# Reading a nanobody's interface with a PWI domain

A helix lysine, met by two aspartates and a tyrosine from the starting nanobody, marks this site on the target, a PWI domain-containing protein from Flavobacteriales. All structures and outcomes here are computed predictions, untested by experiment.

Target sequence: MPSFVRPMFHYTKSVLEKVSFDVQLFKKELKKAIQSLLPYELEELRKWLLQFTTEKPELKPFVALIP

Starting nanobody: EVQLVESGGGVVQPGGSLRLSCAASGFIFRDYDLYWYRQAAGIERELIASIFYDGIQLYVDSVKGRFTISRDNSENTMYLQMNSLRAEDTGLYYCAADQDIPDEPVRTYWGQGTLVTVSS

Computed backbone of the complex, before any changes:
């Protein structure tokens, strides 16, 4: 199936990975992503974040910010 | 200048309760997100609870159901109600505050910490 996400979605994942060492930076970038991504991209982001934060207990609660 | 001052730490038996306070000044308290961190000896400081300016509360799994974060904007004070305390909750508890302003660097303010000891 073709991708339904824009290139900005993949950029967003890359940024979140790069700032994952700092909770405040991660929160800031996640909030920016929530305001800039389309609803279907946010669903894909939620799926990815659930996996990405499996072993990151300080970041895992922030997945709940995705509407 | 910004100040965050924690209080309420002490010695408590396992299963006991404590209520921590964080009194804040030097910024518009209602506009800030607030956090509790803890640091056990020899370990890096860890985030345990957050309360955002709009009241959203987030907890790490290890404290969820036992700890409750809250804020009183009229008193410029954040609280942490800690119930069912365990030995692994022993540590220095810090409050922190930040404001997420678009296109500005993150600036985090920290308190000095209050000691919680859970011992039998």
């Amino acid at each position: 199936m073709p991708s339904f996400v824009r290139p900005m979605f993949h950029y967003t994942k890359s940024v979140l990975e790069k700032v994952s060492f700092d909770v405040q930076l991660f929160k800031k970038e996640l909030k920016k992503a929530i305001q800039s991504l389309l609803p279907y991209e946010l669903e894909e982001l939620r799926k990815w974040l659930l996996q990405f934060t499996t072993e990151k207990p300080e970041l895992k609660p922030f997945v709940a910010l995705i509407p | 200048e910004v100040q965050l001052v924690e209080s309420g730490g002490g010695v408590v038996q396992p299963g006991g309760s404590l209520r921590l306070s964080c009194a804040a000044s030097g910024f518009i308290f209602r506009d800030y997100d607030l956090y509790w961190y803890r640091q056990a000896a020899g370990i890096e400081r860890e985030l345990i609870a957050s309360i955002f300016y709009d009241g959203i509360q987030l907890y790490v799994d290890s404290v969820k159901g036992r700890f409750t974060i809250s804020r009183d904007n009229s008193e410029n004070t954040m609280y942490l109600q800690m119930n069912s305390l365990r030995a692994e909750d022993t540590g220095l508890y810090y409050c922190a505050a930040d404001q997420d302003i678009p296109d500005e660097p993150v600036r985090t303010y920290w308190g000095q910490g209050t000691l919680v000891t859970v011992s039998s």

That lysine is target K27, and its binder partners are D33, Y35 and D98. Numbering is sequential along each chain and follows no antibody scheme. Each variant adds binder mutations to the parent, the best design so far.

## F to L at position 52, Y to N at 59, I to Q at 101

Q: In CDR2, F52 rests against target K27, K31, F62 and L65, and Y59 grazes target P61. In CDR3, I101 makes a backbone hydrogen bond with target K28. What do these mutations do?

A: Predicted affinity increases, and this variant becomes the parent. L52 touches only target L65, while positions 59 and 101 keep their contacts. Binder Y35 gains packing against target Q24, and binder D100 loses its salt bridge to target K28. Leucine may crowd the lysines less, but no mutation is isolated.

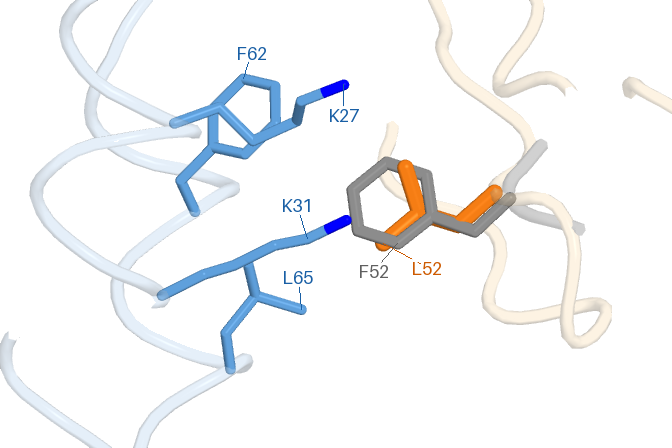
F to L at position 52 (old side chain gray, new orange), with target K27, K31, F62 and L65 in blue. These views use one predicted model apiece and draw its polar contacts as dashes; some don't hold up in repeat predictions, and the text doesn't count them.

## Q to R at position 57, Q to P at 101, E to Y at 104

Q: Binder Q57 has no stable contact, while Q101 and E104 make backbone hydrogen bonds with target K28. How does the variant fare?

A: It scores far below the parent and cannot be placed reliably. Proline restricts the backbone and might distort CDR3, while the more positive charge may suit the lysines poorly.

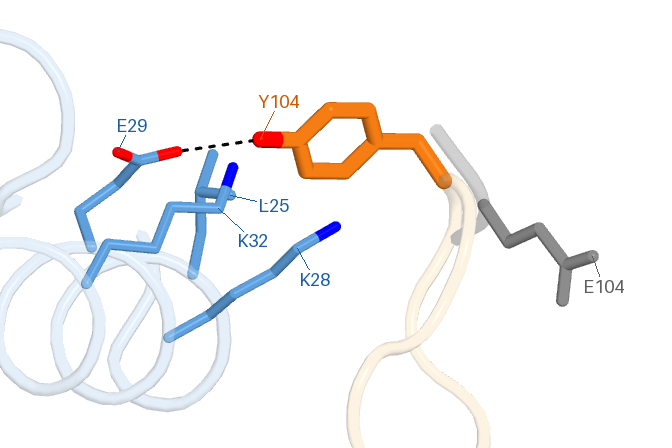
E to Y at position 104, old binder overlaid on the new pose, with target L25, K28, E29 and K32.

## D to W at position 100, E to F at 104

Q: Binder D100 forms salt bridges with target K27 and K31 and leans on K28, the backbone partner of binder E104. What happens with aromatics here?

A: The modelled interaction gets much weaker, and the pose is uncertain. Removing two acids beside a lysine cluster is a plausible cause.

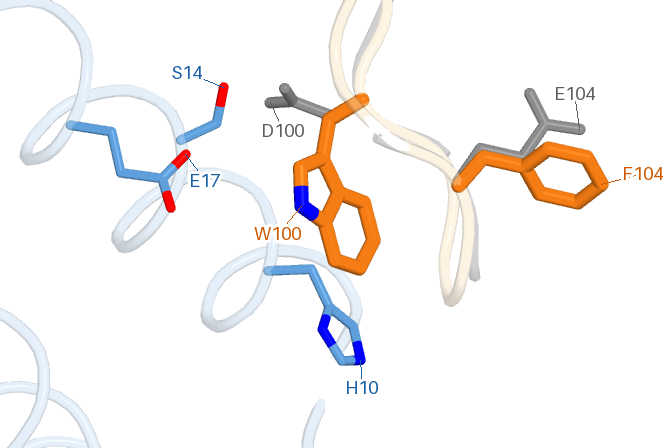
D to W at position 100 and E to F at 104, overlaid in the new pose, with target H10, S14 and E17.

## D to Y at position 33, E to Q at 104

Q: D33 in CDR1 pairs with target K27 and K31, and binder E104 has its backbone bond to target K28. What follows from neutral replacements?

A: Predicted affinity decreases sharply, with no dependable pose. Tyrosine cannot form salt bridges, which probably matters, though position 104 may contribute.

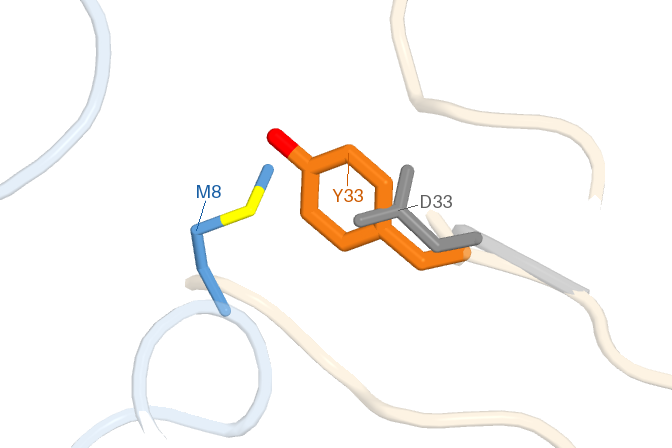
D to Y at position 33, overlaid in the new pose, with target M8.

## L to Y at position 58, N to M at 59, Q to W at 101

Q: L58 in CDR2 covers target P61, F62 and L65. Binder N59 brushes target P61, and binder Q101 bonds to target K28. How do larger side chains compare?

A: The calculation strongly disfavors them and settles on no pose. Tyrosine may fit the hydrophobic patch poorly, but the three effects cannot be separated.

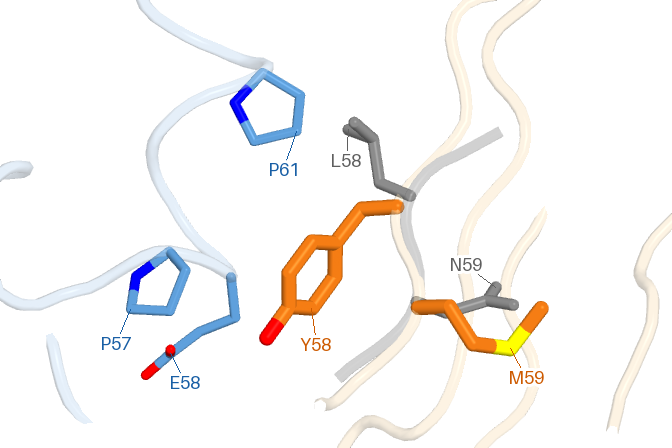
L to Y at position 58 and N to M at 59, overlaid in the new pose, with target P57, E58 and P61.

## N to Y at position 59, Q to E at 101

Q: Binder N59 skims target P61, and binder Q101 has a backbone bond to target K28. What comes of restoring tyrosine and adding an acid?

A: The modelled interaction gets stronger, and both mutations carry forward. Their contacts are unchanged, but binder D100 now packs against target K31, and binder P102 gains a backbone bond to target K28. Extra negative charge near the lysines may help, as may the tyrosine.

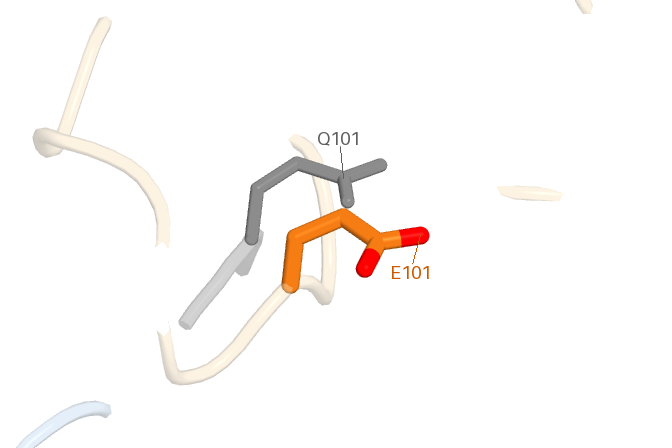
Q to E at position 101, with no target residue near enough to draw.

## D to L at position 31, L to W at 52, T to V at 108

Q: D31 in CDR1 has no lasting contact, binder L52 touches target L65, and T108 in CDR3 grazes target Q24. Where does this variant land?

A: It scores far below the parent. Binder W52 reaches target K27, K31, F62 and L65, and binder V108 packs against target Q24, but framework L47 loses target F62. Tryptophan may crowd the interface.

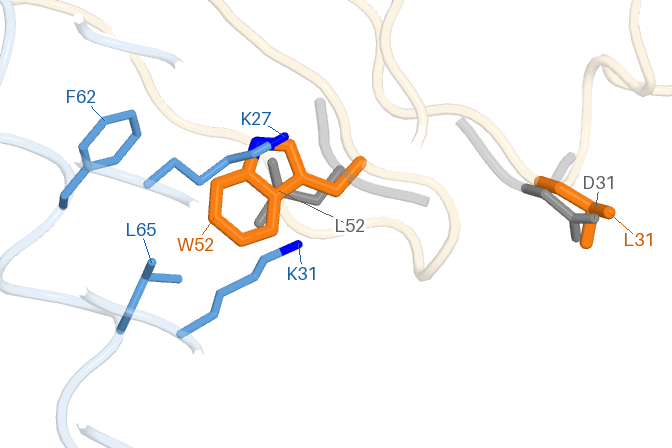
L to W at position 52 and D to L at 31, with target K27, K31, F62 and L65.

## L to W at position 52, T to V at 108

Q: Binder L52 and T108 again start beside target L65 and Q24, respectively. What happens when binder D31 stays?

A: Predicted affinity again decreases greatly. W52 and V108 make the same contacts as in the previous variant, so the drop does not require the mutation at position 31. Broader contact need not mean a better fit.

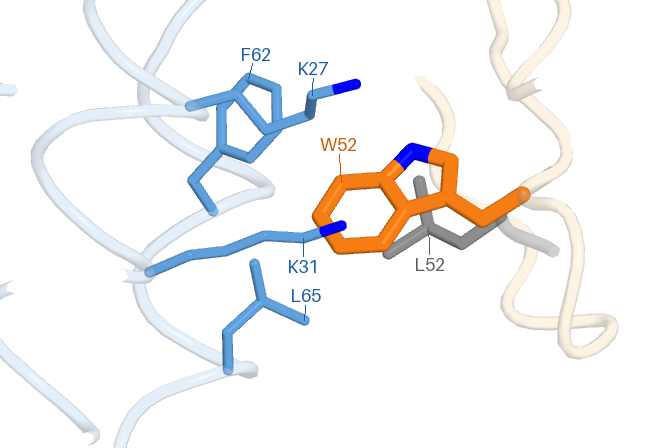
L to W at position 52, with target K27, K31, F62 and L65.

## D to G at position 33

Q: Binder D33 bridges target K27 and K31. What does removing its side chain do?

A: The modelled interaction gets far weaker, leaving no trustworthy pose. This lone mutation suggests that the aspartate is an anchor, although glycine's flexibility could also contribute.

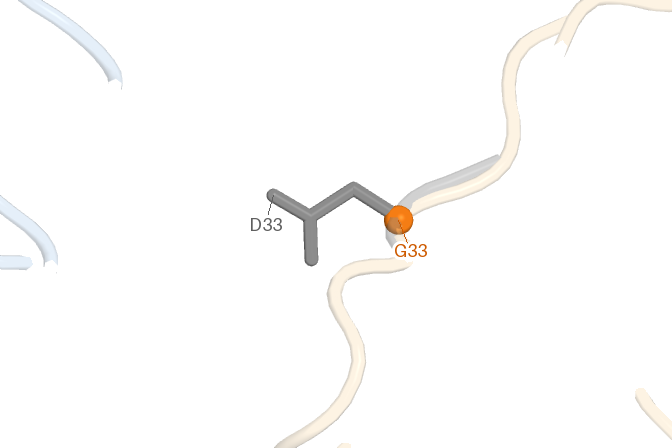
D to G at position 33, overlaid in the new pose, with no target residue near enough to draw.

## S to R at position 50, I to T at 56, D to Y at 100

Q: In CDR2, S50 lightly touches target F62 and I56 lies against target L65. Binder D100 pairs with target K31. How is this set judged?

A: It is heavily disfavored by the calculation, and its placement is unreliable. Added bulk and positive charge at 50, less hydrophobic surface at 56 and the lost acid could each be responsible.

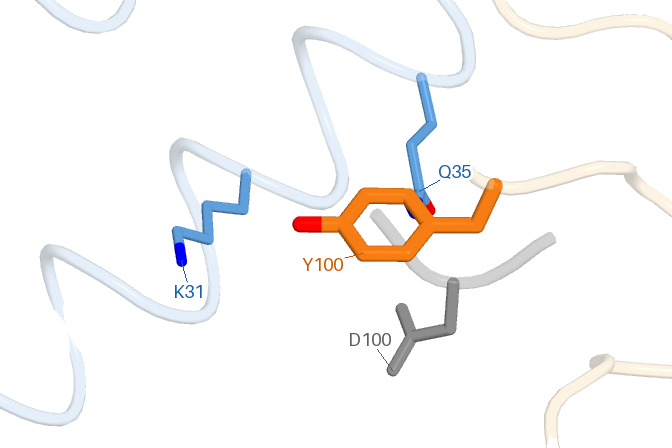
D to Y at position 100, overlaid in the new pose, with target K31 and Q35.

## L to I at position 58, Y to D at 59, D to T at 103

Q: Binder L58 sits on target P61, F62 and L65, while binder Y59 and D103 just reach target P61 and K28, respectively. What is the effect?

A: The variant scores far below the parent, without a clear pose. Isoleucine branches nearer the backbone and might pack differently, but no contacts establish the cause.

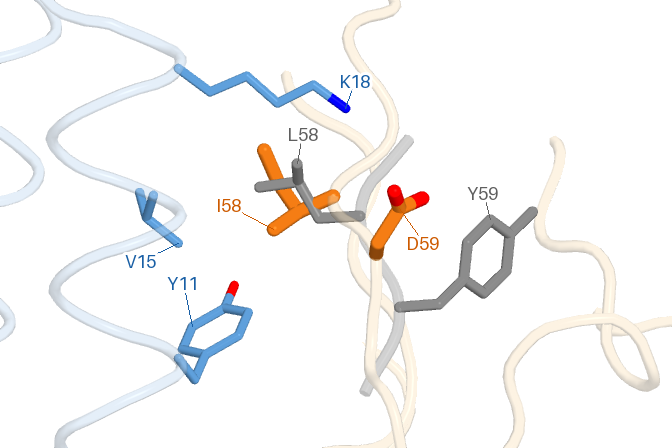
L to I at position 58 and Y to D at 59, overlaid in the new pose, with target Y11, V15 and K18.

## Q to R at position 99, V to I at 106

Q: In CDR3, Q99 has no consistent partner, and V106 nestles against target Q24, L25 and K28. Which way does the prediction move?

A: Predicted affinity decreases. I106 keeps valine's contacts, but binder D98 stops packing against target Q24. The larger side chain may nudge the loop, or the lysines may repel arginine.

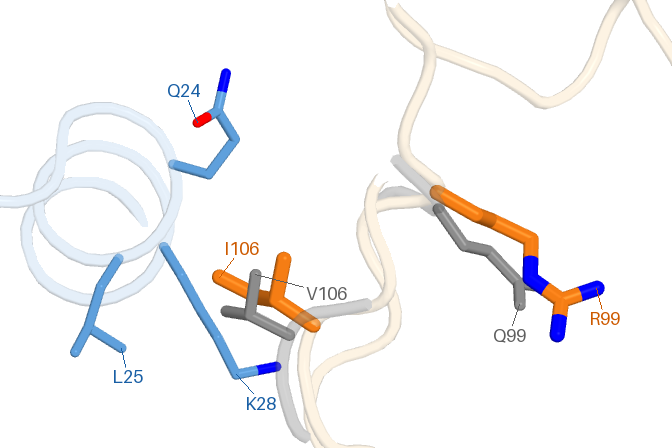
V to I at position 106 and Q to R at 99, with target Q24, L25 and K28.

## D to E at position 33, P to Y at 102, D to W at 103

Q: Binder D33 pairs with target K27 and K31. Binder P102 has a backbone bond to target K28, which binder D103 grazes. What results?

A: The modelled interaction gets much weaker. Those contacts all persist and Y102 adds packing against target K32, though binder D98 loses its packing on target Q24. The contacts do not explain so large a drop.

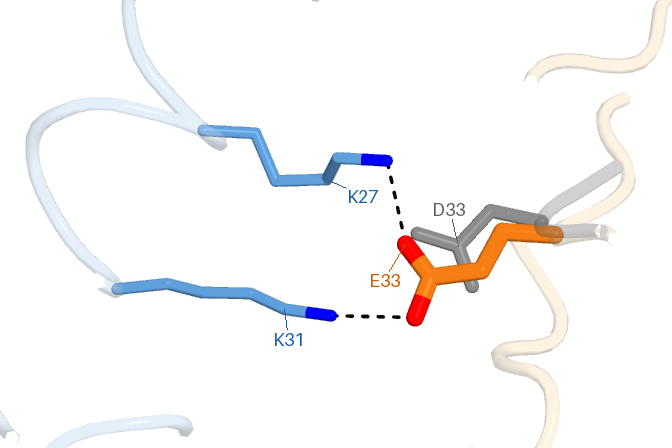
D to E at position 33, with target K27 and K31.

## D to S at position 98, P to S at 102

Q: D98 in CDR3 touches target Q24 and forms a salt bridge with K27, while binder P102 bonds to target K28. How do serines compare?

A: They are strongly disfavored by the calculation. S98 hardly reaches either partner, and although S102 keeps its backbone bond to target K28, binder E101 loses its own. The missing salt bridge and a looser loop are likely contributors.

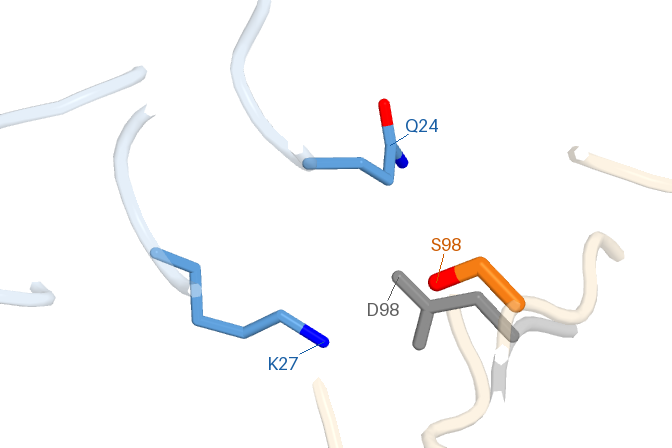
D to S at position 98, with target Q24 and K27.

## T to V at position 108

Q: Binder T108 makes only glancing contact with target Q24. What does valine do alone?

A: It scores above the parent and is carried forward. With a methyl in place of the hydroxyl, V108 packs against target Q24, which probably explains the gain. This points to W52 as the liability in the earlier pairing.

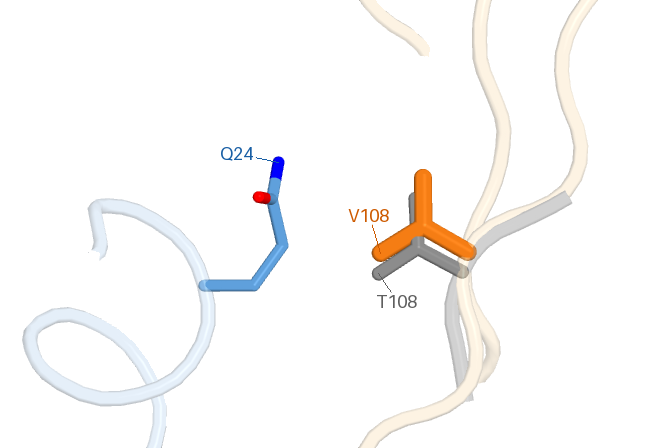
T to V at position 108, with target Q24.

## L to W at position 52, E to T at 104, V to T at 106

Q: Binder L52 meets target L65, binder E104 bonds to target K28, and binder V106 rests on target Q24 and L25. How does this combination fare?

A: Predicted affinity decreases steeply, and no reliable pose emerges. Tryptophan is again suspect, though losing an acid and making position 106 polar may add to the cost.

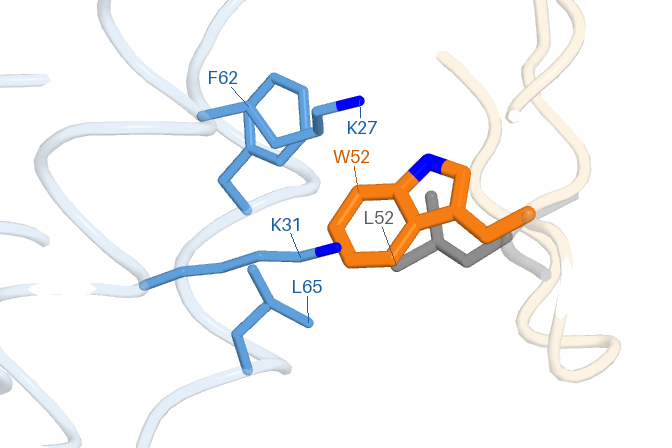
L to W at position 52, overlaid in the new pose, with target K27, K31, F62 and L65.

## S to G at position 50

Q: Binder S50 only brushes target F62. What happens without its side chain?

A: The variant scores far below the parent. G50 has no stable contact, and binder Y35 gains a hydrogen bond to target Q24. These changes leave the drop unexplained, although glycine might loosen the strand supporting CDR2.

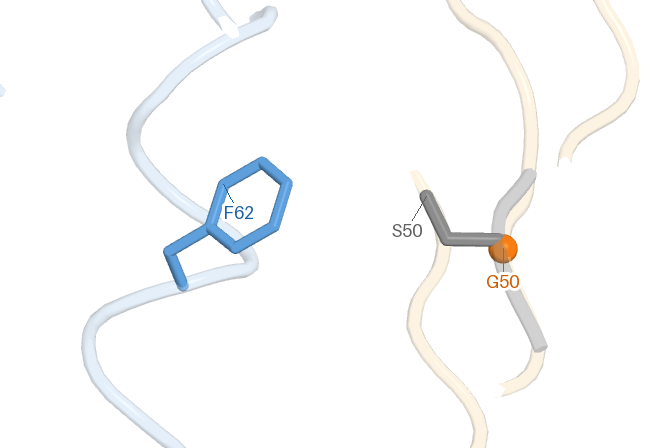
S to G at position 50, with target F62.

## What this target wants from a binder

The best design scores far above the start in the calculation. It carries F to L at position 52, I to E at position 101 and T to V at position 108.

Final nanobody: EVQLVESGGGVVQPGGSLRLSCAASGFIFRDYDLYWYRQAAGIERELIASILYDGIQLYVDSVKGRFTISRDNSENTMYLQMNSLRAEDTGLYYCAADQDEPDEPVRVYWGQGTLVTVSS

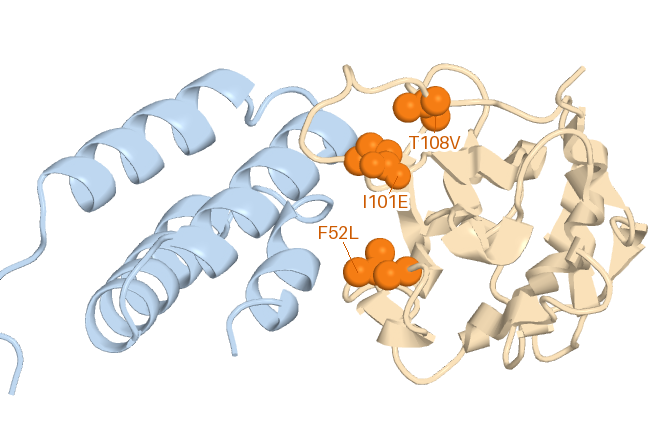
The final complex, target pale blue and binder pale orange, with side chains that differ from the start as orange spheres.

The predictions favor acids facing the target's lysines. Binder D33, D98 and D100 supply salt bridges to the K27 and K31 pair, while binder E101 and E104 hold target K28 through backbone bonds. At the edge, framework D61 pairs with target K60.

They also favor moderately sized aliphatic side chains: binder L47, L52, I56 and L58 over target V23, P61, F62 and L65, and binder V106 and V108 around target Q24. Binder Y35 and Y37 add hydrogen bonds to target K27 and Q24, although they, like L47 and D61, are never varied.

The predictions argue against tryptophan at position 52 and glycine at 33 or 50. Removing interface acids or adding arginine also looks unfavorable, though that evidence comes mostly from combined mutations.